Client: How does a minibinder grip a site that mixes greasy side chains with charges and exposed backbone? The target is a phage major tail tube protein from Campylobacterales.

Target: MDRQVITAVNVFVAGYTHIGLAESFKTPALKQVKLTQKTAAGERSISTGAFESLDTDITFKALPKSIYDEISKLDEAELVFKQAYKEGSETKSMEWVCKGGIDLEYEESKEGEYLGVKISQKGLKKYTHEINGKAVTNIDHENVICMIGGKDLLAEVRNAVLS

Starting binder: SRIMIIREVLKELLKVKRRNGSTQGLEFFLRVLEKVGWVVEVEPLSRGERADRYRLYIRRKGSDRVKVEEVEPQ

Modelled complex:
């Protein structure tokens, strides 16, 4: 409510090369698949750490040629999003790292006007979100990591199938 | 049982695949299982894009003994 965005979302390929400012940026929806288990004490949910597709949607006015180098990496492509904002008197920073294949679409326009560019990523293999350098989401499908709010969401399913 | 839990989670993930085509959660969960010593193979039992039944071959890693389960995600 009292949050003020100081900068638009700055977007980088591979974390270093700035490619532009996002006109809009939609972070992945975190829809975890849960298993409900009936116990003597009632029902409980088992956290699986498995999510429905982790997707991004981003729009730009224009993109530099370097985006095509990143697109050519297929599902190893990586986008980094950075934003600064003010909360009360404190300046905070946010960073998202999104690894996954990039789909690119130019918007159709009237003659003589610059086009918008839509980028989307479907099924990220790695997604992290940091606030002031502290990770609040870390999902890495290759290294089998799912941490949200400092909690390991895989702990319950591991315990359920190990014993 | 452990096999029951594995079956039921896979059933839920297959429901997601049927609803929107996403296999990401399923593929991830199979990796989680492999890391903790379970190998699962998923076989669709009806031809086409929207299989209505699946056969699960569930075994401990390094074992030749396979438990076969079937699920009908809806």
């Amino acid at each position: 409510m009292d949050r003020q965005v100081i900068t638009a979302v700055n977007v980088f390929v591979a974390g270093y090369t700035h490619i532009g400012l996002a006109e809009s940026f939609k972070t992945p929806a975190l829809k975890q698949v849960k298993l409900t288990q009936k116990t003597a004490a009632g029902e409980r949910s088992i956290s699986t750490g498995a999510f429905e597709s982790l997707d991004t949607d981003i729009t730009f006015k224009a993109l530099p040629k370097s985006i095509y180098d990143e697109i050519s990496k297929l599902d190893e492509a990586e986008l980094v999003f950075k934003q600064a904002y003010k909360e009360g008197s404190e300046t905070k920073s946010m960073e998202w790292v999104c690894k996954g294949g990039i789909d690119l679409e130019y918007e159709e326009s009237k003659e003589g006007e610059y086009l918008g560019v839509k980028i989307s990523q479907k099924g990220l293999k790695k997604y992290t979100h940091e606030i002031n350098g502290k990770a609040v989401t870390n999902i890495d499908h290759e290294n089998v990591i799912c941490m949200i709010g400092g909690k390991d969401l895989l702990a319950e399913v591991r315990n359920a199938v190990l014993s | 049982s452990r096999i029951m839990i594995i079956r039921e989670v896979l059933k839920e993930l297959l429901k997601v695949k049927r609803r929107n085509g996403s296999t990401q959660g399923l593929e991830f969960f199979l990796r989680v299982l492999e890391k903790v010593g379970w190998v699962v193979e998923v076989e669709p039992l009806s031809r086409g894009e929207r299989a209505d039944r699946y056969r699960l071959y569930i075994r401990r890693k390094g074992s030749d003994r396979v438990k076969v389960e079937e699920v009908e995600p809806q």

Consultant: It must cover the greasy parts without stranding polar groups. All structures and outcomes here are computed, not measured. Mutated positions belong to the binder, and their contact partners to the target.

Client: The opening round is R2K+N20G+F28L+R31E. R2 touches V161 and S163, N20 hydrogen-bonds to E52, F28 nestles among G49, A50, H141, V144 and L154, and R31 grazes H141 and V144. Is binding up, down or flat?

Consultant: Sharply down, as predicted, with no reliable pose. Shrinking F28 may leave a cavity, but no mutation is isolated.

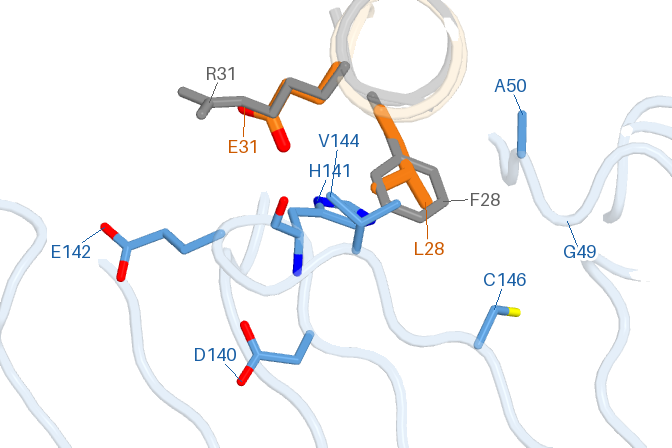
F28L+R31E overlaid on the starting pose near target A50, H141 and V144, with old side chains gray, new orange and target residues blue. In every panel, a dashed line is a polar contact in that particular model; a bond that most other predictions lack is treated as absent in the text.

Client: R19, on the first helix, salt-bridges E52; K35, on the second, touches V144. True or false: R19K+K35L beats the baseline.

Consultant: False; it is predicted to fall far short. L35 still touches V144, but K19 loses the bridge, the likelier cause.

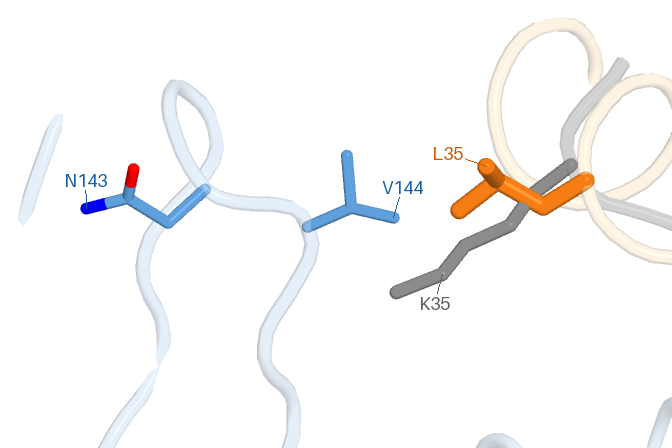
K35L beside target N143 and V144.

Client: E12 skims V33 and K34, as R31 does H141 and V144. Is E12D+R31E worth keeping?

Consultant: No, predicted binding declines steeply, and placement is uncertain. Glutamate 31 might repel target E142.

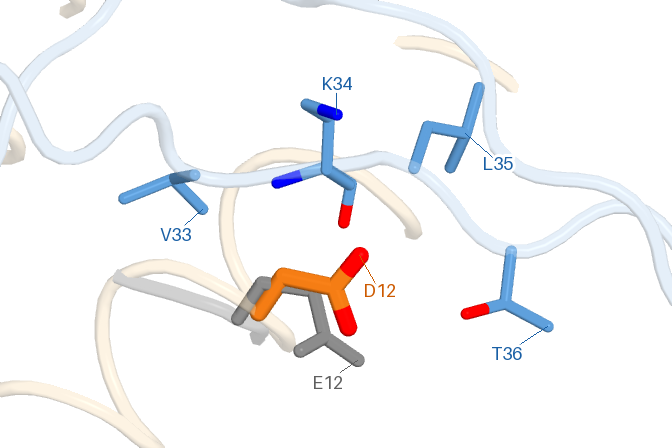
E12D near target V33, K34 and L35.

Client: V16 rests against E52, and F29 against V157. Does V16P+F29Y weaken or strengthen binding?

Consultant: It greatly weakens modelled binding. P16 loses contact, Y29 shifts to A50, and binder R19's bridge disappears. Proline probably distorts the first helix.

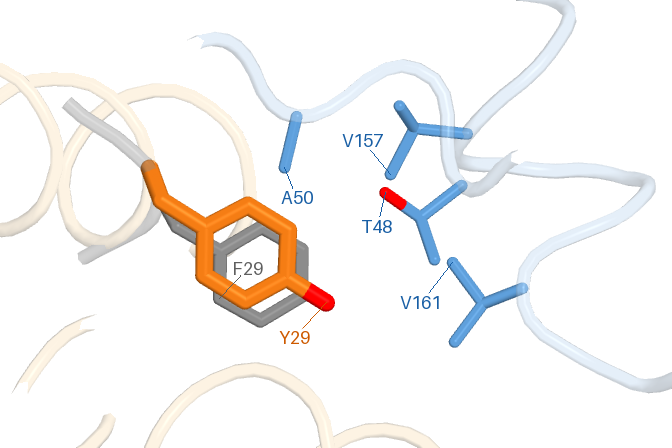
F29Y among target T48, A50 and V157.

Client: V9 meets L35 and T48, while R18 has no regular partner. Up, down or flat for V9A+R18K?

Consultant: Predicted flat, so the baseline stays. A9 only brushes those residues, suggesting that valine's bulk contributes little.

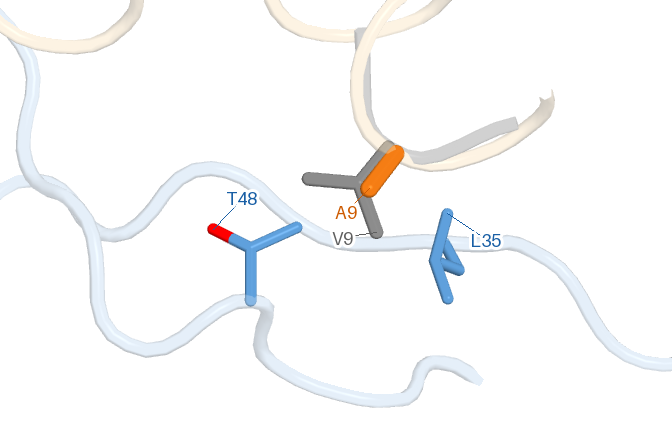
V9A facing target L35 and T48.

Client: Loop residue S22 grazes S53. Q24, on the second helix, hydrogen-bonds to H141 and the backbones of L54, G123 and L124. True or false: S22T+Q24M outperforms the baseline.

Consultant: False; expected binding is far poorer, with no dependable pose. Methionine cannot reproduce the amide's hydrogen bonds, a plausible cause.

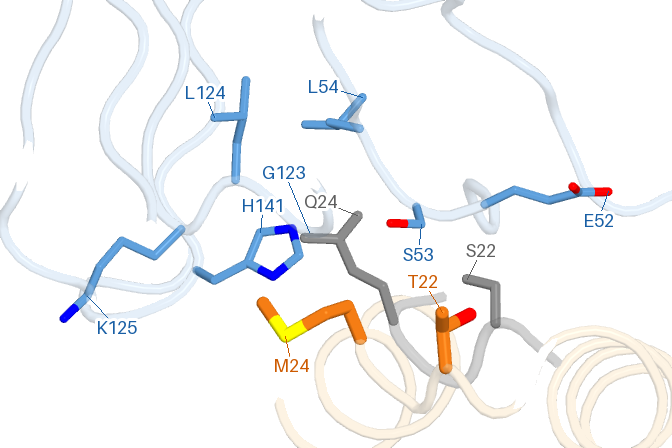
S22T+Q24M near target S53, L54, G123 and H141.

Client: I5, on the first helix, touches A160; P73, in the last strand, has no lasting contact. Would I5V+P73V be worth adopting?

Consultant: Yes, predicted binding improves, making this the baseline. Binder V5 and I6 now meet L162, and Q24 adds a hydrogen bond to S53. The smaller valine may let the helix settle differently, though P73V could contribute.

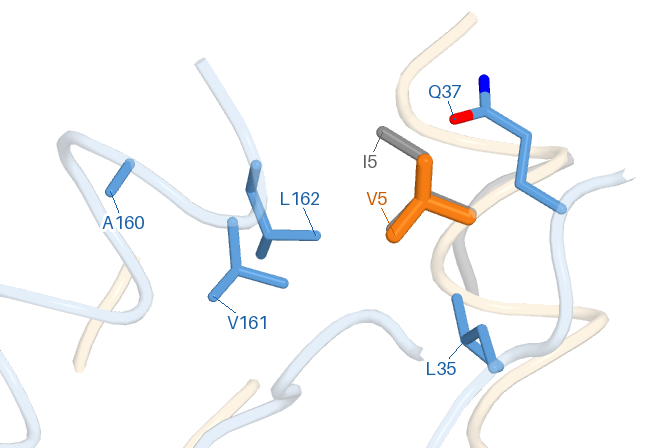
I5V near target A160, V161 and L162.

Client: R31 now touches V144 and hydrogen-bonds to the H141 and E142 backbones; V32 contacts L154 and V157. Does R31Y+V32F weaken or strengthen binding?

Consultant: It strengthens predicted binding, and both carry forward. Y31 lies against E142 and V144, keeping the E142 backbone bond, while F32 spans V144, L154, V157 and R158. Together the rings probably cover this largely hydrophobic patch more fully.

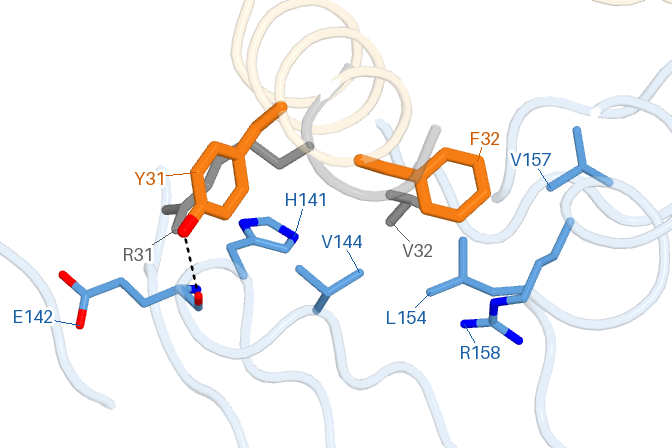
R31Y+V32F with target E142, V144, L154, V157 and R158.

Client: R19 pairs with E52, and F29 leans on V157. Does R19K+F29L send binding up, down or leave it flat?

Consultant: Far down in the prediction, without a trustworthy pose. Both R19K variants fare badly, so lysine may lack arginine's reach and hydrogen-bonding geometry, though neither tests it alone.

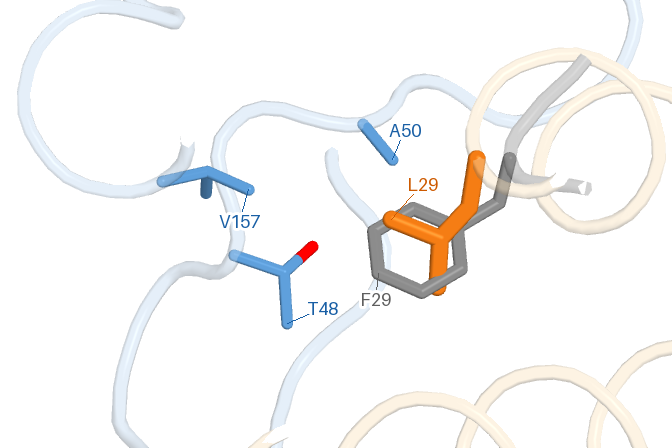
F29L near target T48, A50 and V157.

Client: R2 contacts V161 and S163, bonding to the latter's backbone. E8 touches L35, V9 touches L35 and T48, and loop residue D64 has no stable partner. True or false: R2P+E8N+V9A+D64S beats the baseline.

Consultant: True, it is predicted to bind better, and all four join the baseline. P2 keeps V161, N8 keeps L35, A9 makes only light contact, and binder F29 gains T48, although N20 and S22 lose hydrogen bonds to the target. Proline often suits a helix's first turn, but the contacts do not clearly explain the gain.

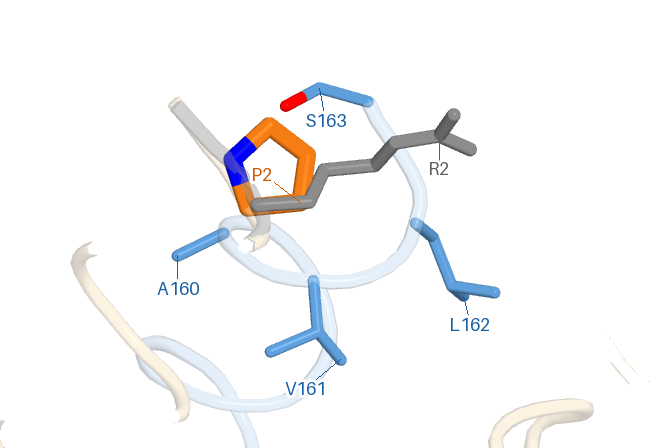
R2P beside target V161 and S163.

Client: P2 sits against V161, which strand residue R60 just brushes. Is P2S+R60M worth keeping?

Consultant: No, computed binding declines. S2 hydrogen-bonds to the backbones of A160, V161 and S163, while M60 has no lasting contact. Those bonds may not repay the cost of displacing water or losing proline's rigidity.

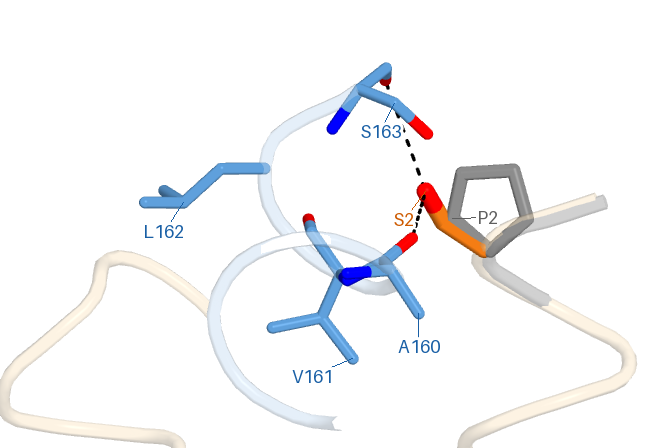
P2S alongside target A160, V161 and S163.

Client: V16 touches E52, and R19 salt-bridges it. Does V16R+R19E weaken or strengthen binding?

Consultant: It weakens predicted binding severely. R16 takes over the bridge and touches V33, while E19 disengages. A relocated positive charge apparently cannot compensate, perhaps because E19 puts an acid near target E52.

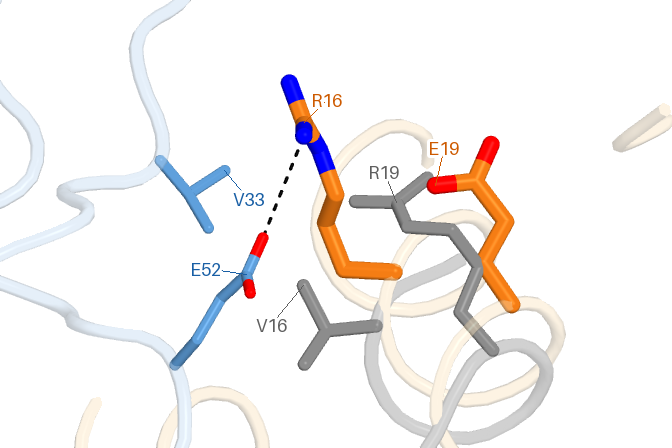
V16R+R19E with target V33 and E52.

Client: N8 touches L35, and F28 occupies its pocket between G49, A50, H141, V144 and L154. Up, down or flat for N8Q+F28Y?

Consultant: Down, by prediction. Y28 hydrogen-bonds to the I145 backbone but loses L154, and Q8 merely skims L35 and T36. Burying a hydroxyl may cost more than its bond returns.

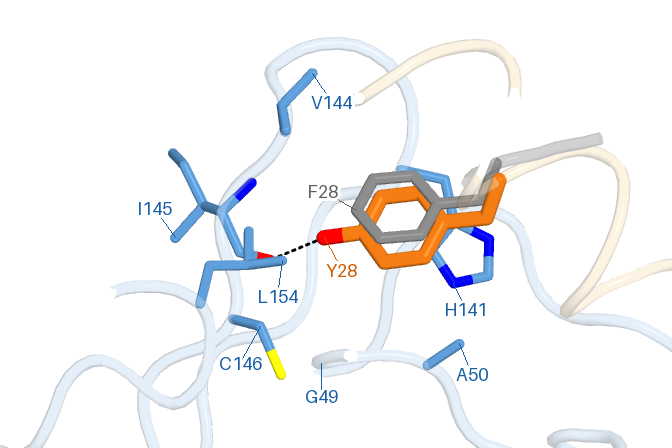
F28Y among target A50, H141, I145 and L154.

Client: L13 contacts V33, R19 bridges to E52, F29 meets T48 and V157, and R60 grazes V161. True or false: L13V+R19T+F29L+R60N outperforms the baseline.

Consultant: False; modelled binding is much worse, and no pose is convincing. Removing the charge while trimming two hydrophobic side chains probably sacrifices too much.

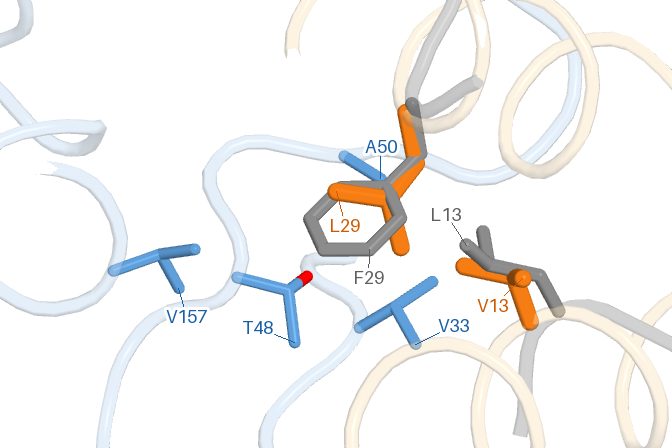
L13V+F29L near target V33, T48 and V157.

Client: S22 brushes E52 and S53, and L33 brushes V161. F28 fills its pocket, sharing V144 and L154 with F32. Is S22T+F28Y+F32Y+L33Y worth adopting?

Consultant: No, expected binding drops steeply, leaving placement unresolved. Three added hydroxyls and extra bulk may suit this greasy surface poorly.

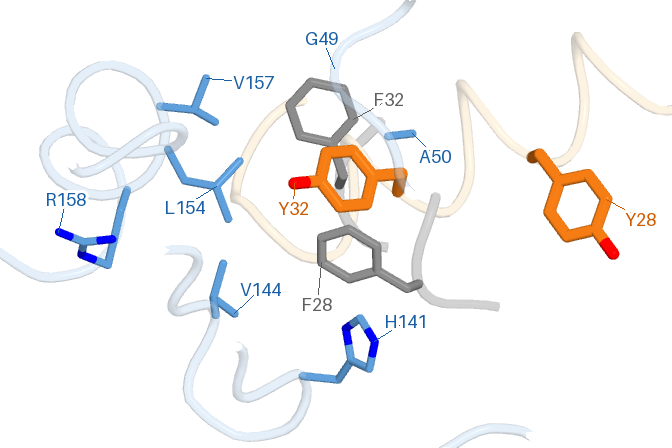
F28Y+F32Y near target H141, V144, L154 and V157.

Client: E12 lightly touches V33, K34 and L35; Q24 holds its hydrogen bonds to L54, G123, L124 and H141. Does E12W+Q24F weaken or strengthen binding?

Consultant: It greatly weakens predicted binding. W12 meets V33, and F24 lies against glutamine's former partners without hydrogen-bonding. As with methionine, a nonpolar side chain probably leaves their polar groups unsatisfied.

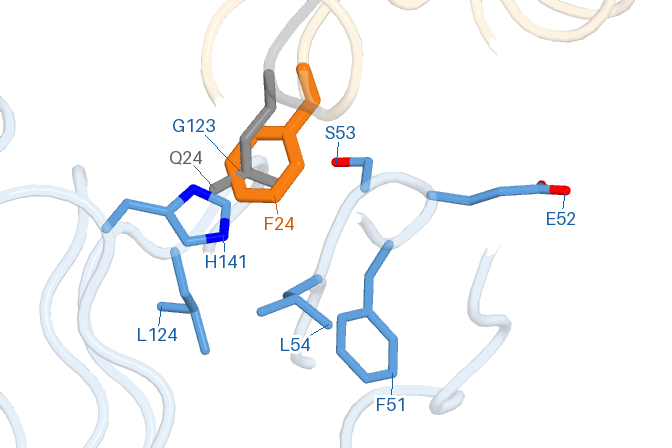
Q24F among target L54, G123, L124 and H141.

Client: Which design comes out best overall?

Consultant: The one carrying R2P+I5V+E8N+V9A+R31Y+V32F+D64S+P73V. It is predicted to bind far better than the start, with a confidently modelled interface.

Final binder: SPIMVIRNALKELLKVKRRNGSTQGLEFFLYFLEKVGWVVEVEPLSRGERADRYRLYIRRKGSSRVKVEEVEVQ

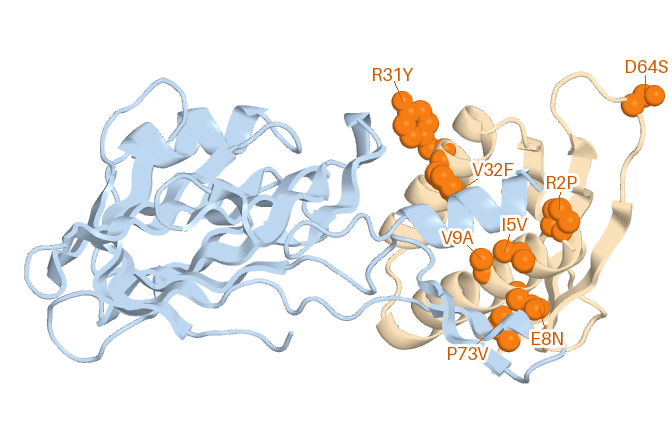
The final complex, with target pale blue, binder pale orange and mutated side chains as orange spheres.

Client: What does this target want from a binder?

Consultant: The predictions favor two polar anchors beside an aromatic cluster. Binder R19 supplies a charge for target E52, and Q24 an amide for H141 and nearby backbone. Phenylalanines at binder positions 28, 29 and 32, with tyrosine at 31, cover the surface around target V144, L154 and V157. Nonpolar binder residues P2, V5, I6 and W38 gather around target V161, while position 9 can be small.

They disfavor variants that replace R19, make position 24 nonpolar, shrink or hydroxylate the phenylalanines, put an acid at 31, or insert proline deep in the first helix. Because every round combines mutations, these preferences for individual positions remain inferences.